Mutational analysis of an antibody Fv modelled against an Acinetobacter DUF2237 protein

Target, a DUF2237 domain-containing protein from Acinetobacter: MSIHPDPAINRLNVLGEPLSSCCFDPITGYFRNGFCHTATTDLGQHTVCAQMTSEFLSFSQKTGNDLITPLPEVGFPGLKPGDFWCICVTRWVEAYQEGFAPPVKVQACHQAMLSYVPLDVIMEYAV

Starting antibody Fv, with each chain numbered sequentially: VH: EVQLQQSGAELVKPGASVKLSCKASGYNFTGYQTYWVKQRPGQGPEWIGEILNFLGIPKFNEKFKSKATLTVDKSSSTAYIQLSSLTSEDSAVYYCSSKRLRKRRSLYEEYWGQGTTLTVSS VL: DVVMTQTPKFLLVSAGDRVTITCKASQSVDDLVAWYQQKPGQSPKLLIYYASNRQTGVPDRFTGSGYGTDFTFTISAVQAEDLAVYFCQQFDPFSYTFGGGTKLEIK

Predicted starting complex, target first:
Amino acid sequence: MSIHPDPAINRLNVLGEPLSSCCFDPITGYFRNGFCHTATTDLGQHTVCAQMTSEFLSFSQKTGNDLITPLPEVGFPGLKPGDFWCICVTRWVEAYQEGFAPPVKVQACHQAMLSYVPLDVIMEYAV
Amino acid sequence: EVQLQQSGAELVKPGASVKLSCKASGYNFTGYQTYWVKQRPGQGPEWIGEILNFLGIPKFNEKFKSKATLTVDKSSSTAYIQLSSLTSEDSAVYYCSSKRLRKRRSLYEEYWGQGTTLTVSS
Amino acid sequence: DVVMTQTPKFLLVSAGDRVTITCKASQSVDDLVAWYQQKPGQSPKLLIYYASNRQTGVPDRFTGSGYGTDFTFTISAVQAEDLAVYFCQQFDPFSYTFGGGTKLEIK
Repeated sequence: MSIHPDPAINRLNVLGEPLSSCCFDPITGYFRNGFCHTATTDLGQHTVCAQMTSEFLSFSQKTGNDLITPLPEVGFPGLKPGDFWCICVTRWVEAYQEGFAPPVKVQACHQAMLSYVPLDVIMEYAV
Repeated sequence: EVQLQQSGAELVKPGASVKLSCKASGYNFTGYQTYWVKQRPGQGPEWIGEILNFLGIPKFNEKFKSKATLTVDKSSSTAYIQLSSLTSEDSAVYYCSSKRLRKRRSLYEEYWGQGTTLTVSS
Repeated sequence: DVVMTQTPKFLLVSAGDRVTITCKASQSVDDLVAWYQQKPGQSPKLLIYYASNRQTGVPDRFTGSGYGTDFTFTISAVQAEDLAVYFCQQFDPFSYTFGGGTKLEIK
């Protein structure tokens, strides 16, 4: 954990509350600490705690974001429908545009997601 | 009342450009996507492209990538299509459609404009 | 691009008849097919999405089915107000293509 909080990057969720955990099994997050925390070094902005669906996983594989295939060399287990994972916000938006956006755990979505997606859209995908 | 009001008919010369508008009212425009469709008489519709209203990010049918430019003005709830280097092949009715897939496919909302007739004639 | 081949191009029927329209996709599009109605002088109206889901407000006589490449749209008992052109559309990601249309006329 070499990253310190950027003063412009808080640990609040999209509701303005303390960010909740996303998932510990499989352990997710840019920092692999179970939270969708972010930092200036997180170029992908892994701020969205999404619940995997078969539709989203298939769409992601077709669009060059393969979340299904395990990558043991980097500790990525491959995801199945029902798993929660901190995904890149731009990948969520891409899926939303084509009708394949997965539901999200709103309390575990980092406030930085609001720079990409209006809150009323996020709330329609709440689990 | 939901409404998509498209701009009036256009008569233009070959080589010109034209900008057509699609103004939304009666719903929250920013939560939707805007689609543009070309339809020539006696033919099926042809998808030109789409734009995500809240980010202004367009996607295009490859056939139209160099022909069309898509933009939105969120403050006026208006989407635009600009067509360049016009030829007689661009003569058609152009439709906008506003679409939102809500709540994991459980609700689907789709509204259409009335169409704008573009005639390209020398 | 996915080509949608729609048949027939024209139907002349009597009120109460059953109408069947088919679309064949050039490659699998799963269930990502919609059916539209376009009455003369009007914009298209969505009837069916995801191959079989009826849009809100669409009468029960309109149905759709299919998966993969073969899709069917049916009007179980045609009414006079159903005079229109009908289109299938596939919306598999990155490609949105329409069928050529079926003009339905009623004697």

The site is largely helical. On the target, a hydrophobic patch of V93, Y96, Y116, V117, P118 and V121 lies between polar Q97 and acidic D120 and E124. Acidic E98 adjoins a second nonpolar surface around F59 and F100. The heavy chain initially covers the first patch and the D120/E124 pair, the light chain covers the second surface, and both reach E98. Every structure, and every gain, loss or lack of change described here, is computed rather than measured. Each variant is made from and compared with the baseline, the best design up to that point.

1. Heavy-chain I57→R is predicted to be beneficial and becomes the baseline. This CDR-H2 residue hydrogen-bonds to target Q97 through its backbone both before and after, so no new side-chain interaction explains the gain. In CDR-H3, heavy-chain K103 takes over from R104 against target Y125. Arginine may simply suit an exposed position near an acidic surface better than isoleucine does.

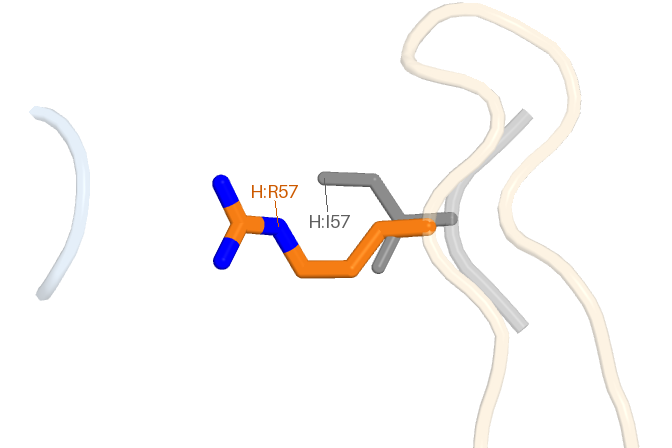
Heavy-chain I57→R, with the old side chain gray and the new one orange; target residues, blue in these close-ups, are too distant to be drawn here. In every panel, a dashed line is a polar contact in that particular model; the text goes by what most predictions agree on, which may be fewer bonds.

2. With heavy-chain Q33→N and R100→K, the modelled interface improves, and both are carried forward. In CDR-H1, the shorter amide keeps the hydrogen bond to the target Q97 backbone, while packing against Q97 passes to heavy-chain L52. In CDR-H3, lysine preserves the salt bridge to target E124. Heavy-chain R102 stops packing against E124, and K103 leaves target Y125 to rest on F100 and form a backbone-to-backbone hydrogen bond with G99. A better-seated loop may explain the gain, but neither mutation can be credited alone.

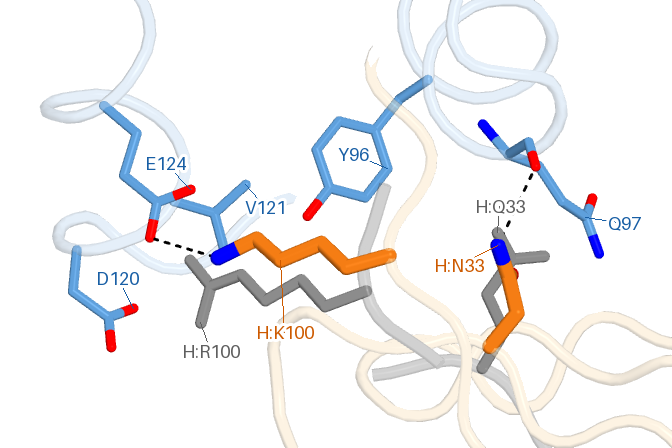
Heavy-chain Q33→N and R100→K, with target Y96, Q97, D120, V121 and E124.

3. Heavy-chain L55→W is predicted to be strongly deleterious. The CDR-H2 leucine only grazes target V93 and Y116, and with tryptophan the complex can no longer be modelled reliably. Light contact need not mean spare room: the indole is probably too bulky for this edge of the patch.

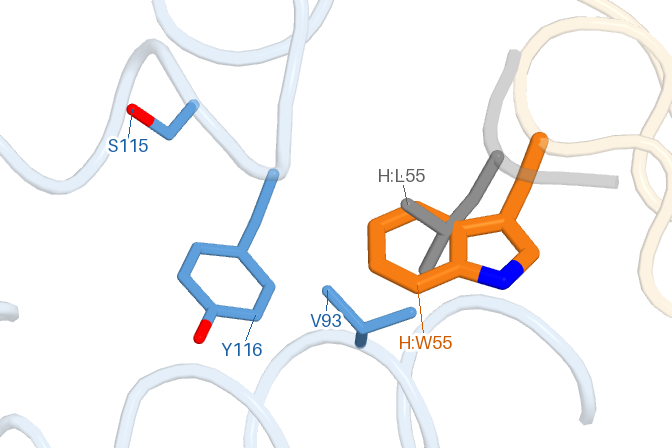
Heavy-chain L55→W beside target V93, S115 and Y116.

4. Combining heavy-chain F54→P with light-chain P93→W is predicted to weaken binding severely. In the baseline, F54 of CDR-H2 lies against target Y96, Y116, V117, P118 and V121, while P93 of CDR-L3 meets target F59, E98 and F100. The variant has no dependable binding geometry. Both hydrophobic contacts are altered at once, and adding or removing a proline can reshape a loop, so either mutation could be responsible.

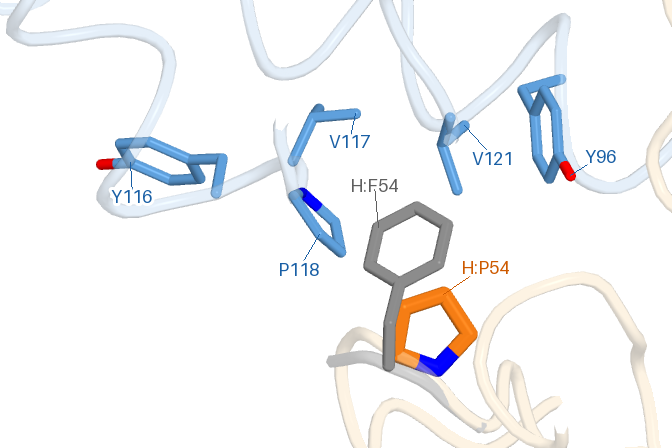
Heavy-chain F54→P, laid onto the earlier design's pose, with target Y96, Y116, V117, P118 and V121.

5. The modelled interface deteriorates sharply with heavy-chain N33→Y. The asparagine hydrogen-bonds to the target Q97 backbone, whereas the tyrosine variant cannot be placed with confidence. Since glutamine also made this bond, the position appears to suit an amide and to lack space for an aromatic ring.

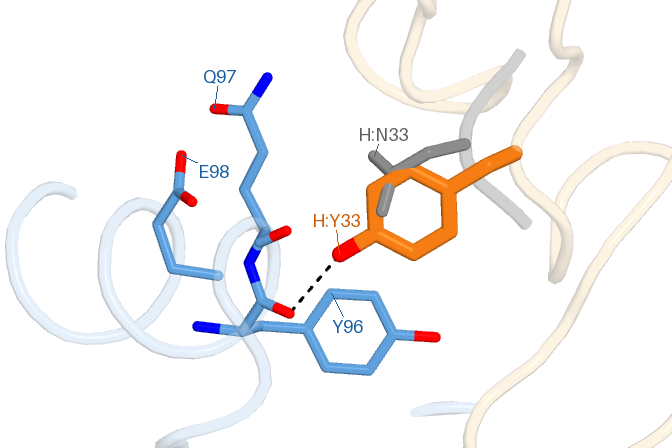
Heavy-chain N33→Y near target Y96, Q97 and E98.

6. Heavy-chain F54→I with K100→R is predicted to be highly deleterious. The baseline residues supply packing on the hydrophobic patch and a salt bridge to target E124, respectively, and no reliable complex emerges after the exchange. Arginine at position 100 formed that bridge in earlier designs, which makes isoleucine the likelier cause, though it is not tested alone. A branched aliphatic side chain may cover the patch poorly compared with a flat ring.

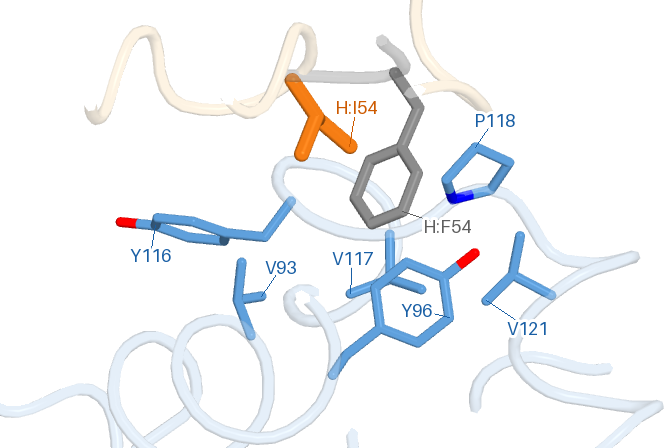
Heavy-chain F54→I among target V93, Y96, Y116, V117, P118 and V121.

7. Heavy-chain F54→W together with R102→I is predicted to weaken binding greatly. The mutations enlarge the ring on the hydrophobic patch and remove a CDR-H3 arginine that rests against target Y125, leaving the Fv's placement uncertain. Crowding by tryptophan and loss of positive charge near target E124 are both plausible causes.

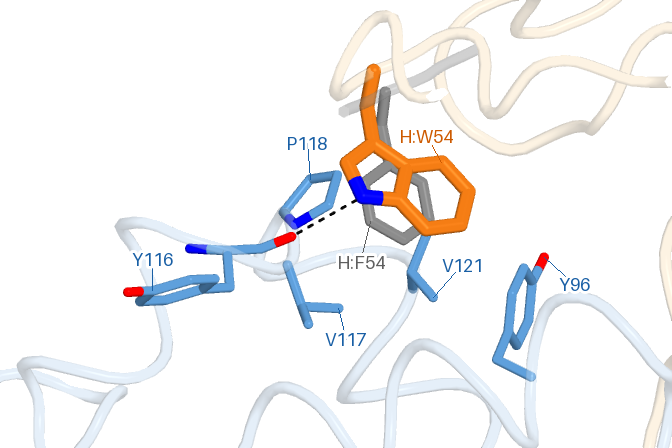
Heavy-chain F54→W with target Y96, Y116, V117, P118 and V121.

8. With heavy-chain N28→R and light-chain L32→I, the modelled interface deteriorates. In CDR-H1, arginine turns a hydrogen bond to target D120 into a salt bridge, and in CDR-L1 isoleucine still contacts target F100. Heavy-chain R57 gains a hydrogen bond to target Q97, but K103 loses its hold on target G99 and F100. The new polar contacts may not repay that loss, which cannot be assigned to either mutation.

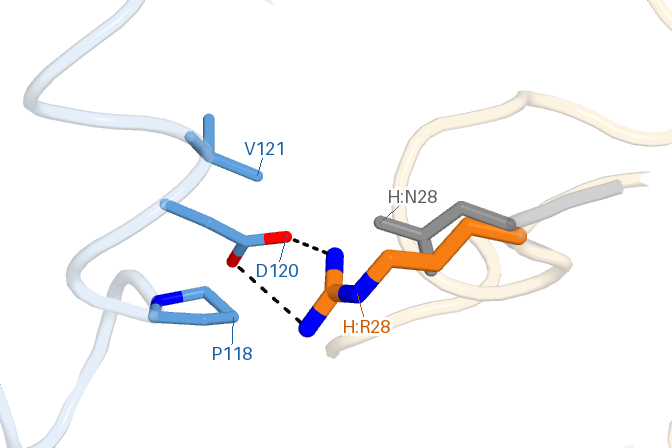
Heavy-chain N28→R beside target P118, D120 and V121.

9. Heavy-chain F54→Y is predicted to be strongly deleterious. Phenylalanine fits against target Y96, Y116, V117, P118 and V121, yet adding just a hydroxyl leaves no trustworthy model of the complex. This single mutation suggests a snug, nonpolar pocket that accommodates neither extra length nor a buried polar group.

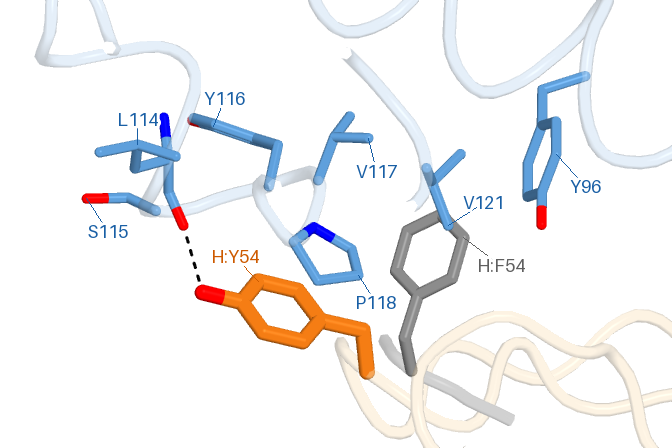
Heavy-chain F54→Y with target Y96, L114, S115, Y116, V117, P118 and V121.

10. Heavy-chain G31→T is predicted to weaken binding. The CDR-H1 backbone still hydrogen-bonds to target Y96, and threonine adds packing against target V121. However, heavy-chain K103 again loses target G99 and F100, with L101 now lying against G99. A side chain here may nudge the neighbouring CDR-H3 out of its preferred position.

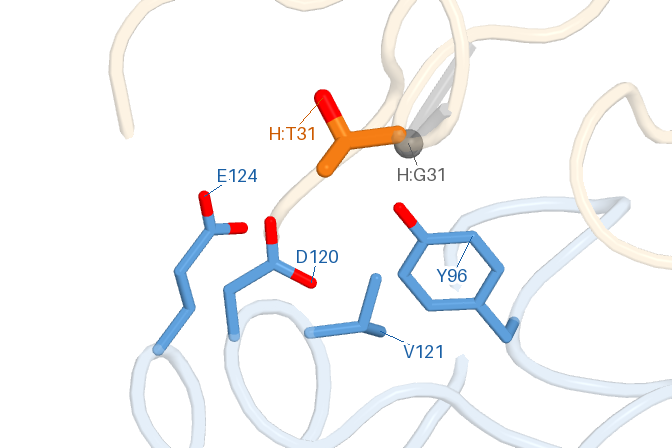
Heavy-chain G31→T near target Y96, D120, V121 and E124.

11. Heavy-chain G31→R makes the modelled interface deteriorate steeply. Arginine forms salt bridges with target D120 and E124, but the backbone hydrogen bond to target Y96 disappears, as do the bonds from heavy-chain N28 to D120 and K100 to E124. Heavy-chain F54 also loses target V121, although L55 gains Y116. Arginine seems to displace existing partners, and both substitutions at position 31 suggest that glycine's small size matters.

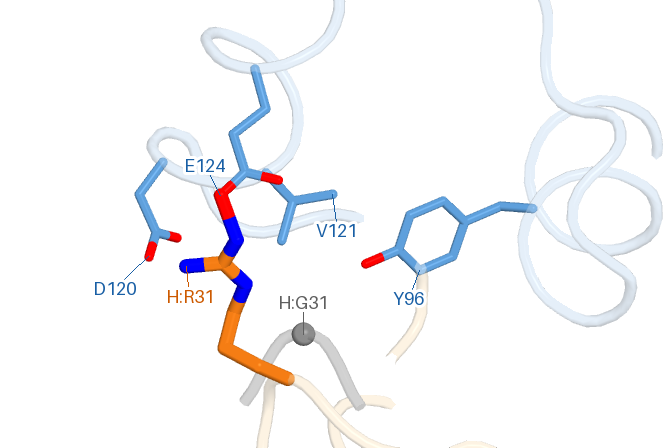
Heavy-chain G31→R with target Y96, D120, V121 and E124.

12. Heavy-chain R104→Y with light-chain Y96→K is predicted to strengthen binding, and the pair enters the baseline. The CDR-H3 arginine only brushed target E55, whereas tyrosine packs against target T53. In CDR-L3, lysine replaces a hydrogen bond to target E98 with a salt bridge, which may help offset the like charge of nearby heavy-chain E50. Heavy-chain N33 adds a hydrogen bond to target Q97 and L55 settles on Y116, while heavy-chain L52 and light-chain F94 lose packing on target Q97 and K62, respectively. Either mutation or both could supply the benefit.

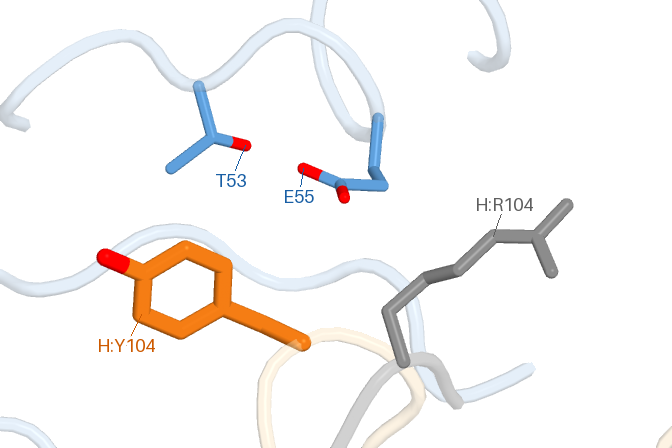
Heavy-chain R104→Y beside target T53 and E55.

13. Heavy-chain F54→Q is predicted to be severely deleterious. Of the patch that phenylalanine covered, glutamine retains only target P118. Heavy-chain N33, L101 and R102 also lose contacts with target Q97, E98 and E124, respectively, and gains such as a hydrogen bond from heavy-chain R57 to Q97 do not compensate. A flexible polar chain appears unable to replace the phenyl ring as an anchor.

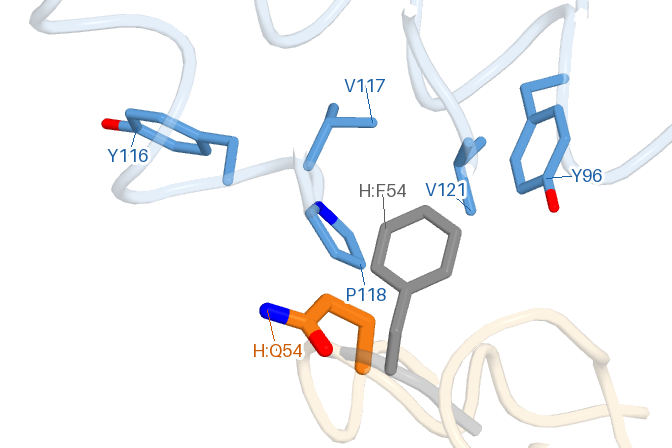
Heavy-chain F54→Q among target Y96, Y116, V117, P118 and V121.

14. Heavy-chain L55→P and R57→L together are predicted to weaken binding drastically. Locally, little changes: proline still meets target Y116, and leucine, like arginine, only skims the target helix around V93 and Q97. However, heavy-chain F54 slips from target Y96 and V121 toward S115, and R102 loses its hydrogen bond to the target E124 backbone. Proline may distort CDR-H2, though removal of the arginine could also contribute.

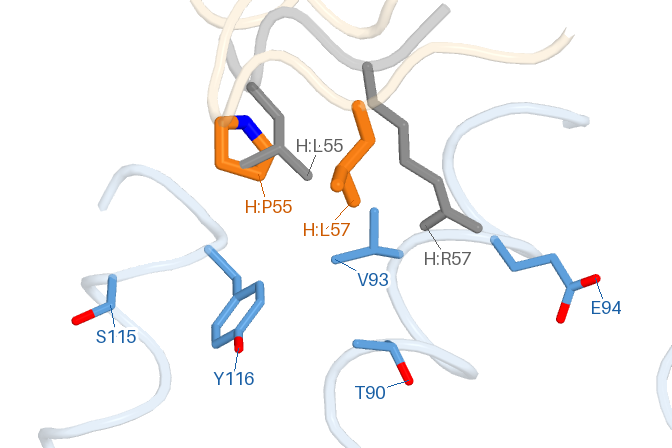
Heavy-chain L55→P and R57→L, with target T90, V93, E94, S115 and Y116.

15. Heavy-chain T30→I with light-chain F91→R is predicted to be neutral, so the baseline stands. Before and after, these positions make only glancing contact with target P118 and E98, respectively, and the arginine forms no salt bridge. Heavy-chain E50 stops packing against target Q97, and N28 loses its hydrogen bond to target D120, suggesting that neither contact is essential.

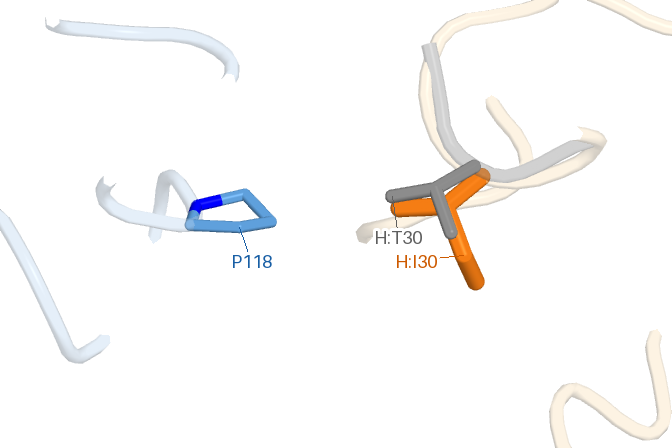
Heavy-chain T30→I beside target P118.

16. The modelled interface is essentially unchanged by heavy-chain Y35→N with light-chain F91→Y, and neither is kept. Position 35 loses its faint contact with target Q97, and position 91 remains marginal to target E98. Heavy-chain N33 loses its bond to the Q97 backbone, while heavy-chain L52 and light-chain F94 regain packing on target Q97 and K62. These small shifts may cancel.

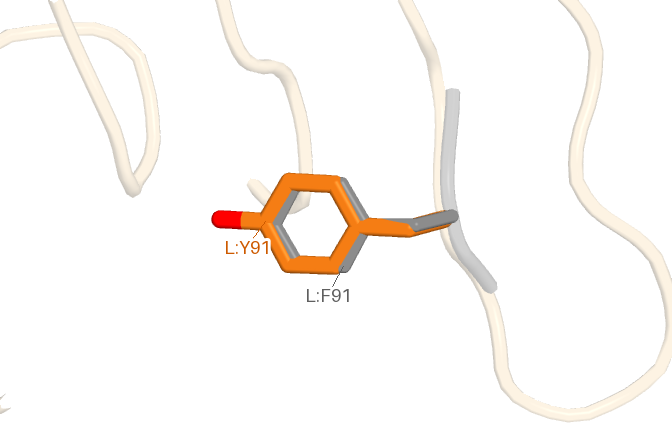
Light-chain F91→Y, with no target residue near enough to be drawn.

The best design is variant 12, which carries heavy-chain Q33→N, I57→R, R100→K and R104→Y and light-chain Y96→K. Its interface is modelled with confidence and is predicted to be far better than that of the starting Fv.

Final sequence: VH: EVQLQQSGAELVKPGASVKLSCKASGYNFTGYNTYWVKQRPGQGPEWIGEILNFLGRPKFNEKFKSKATLTVDKSSSTAYIQLSSLTSEDSAVYYCSSKKLRKYRSLYEEYWGQGTTLTVSS VL: DVVMTQTPKFLLVSAGDRVTITCKASQSVDDLVAWYQQKPGQSPKLLIYYASNRQTGVPDRFTGSGYGTDFTFTISAVQAEDLAVYFCQQFDPFSKTFGGGTKLEIK

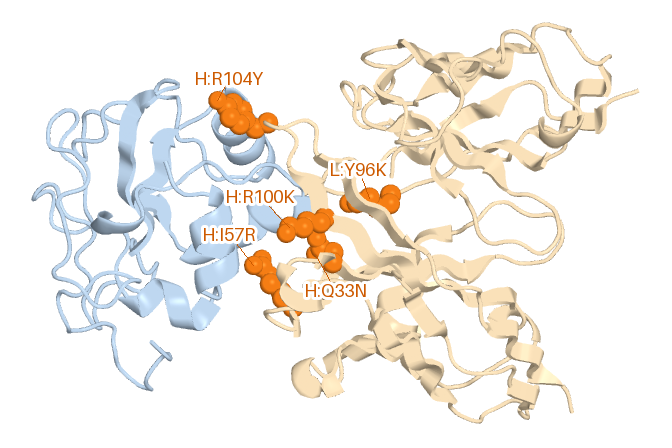
The whole final complex, with the target pale blue, the binder pale orange and side chains that differ from the start as orange spheres.

For this target, the predictions favor above all a phenylalanine at heavy-chain 54, filling the patch formed by target Y96, Y116, V117, P118 and V121. Every variant that replaces it fares far worse, including tyrosine and glutamine alone. Around it, the heavy chain is best served by leucine at 55, glycine at 31 against target Y96, and a compact amide at 33 for target Q97. The acidic target residues are matched by lysines, with heavy-chain K100 at E124, and heavy-chain K59 and light-chain K96 at E98. Heavy-chain R57 is favored for reasons the contacts leave unclear. The preferred models also seat heavy-chain K103 on target G99 and F100, heavy-chain Y104 on T53, and light-chain L32 and P93 on the F59/F100 surface, though their individual contributions are not isolated. The changes to avoid are bulky aromatics at heavy-chain 33 or 55, anything that shifts F54 off its patch, and added salt bridges or packing that come at the expense of established contacts.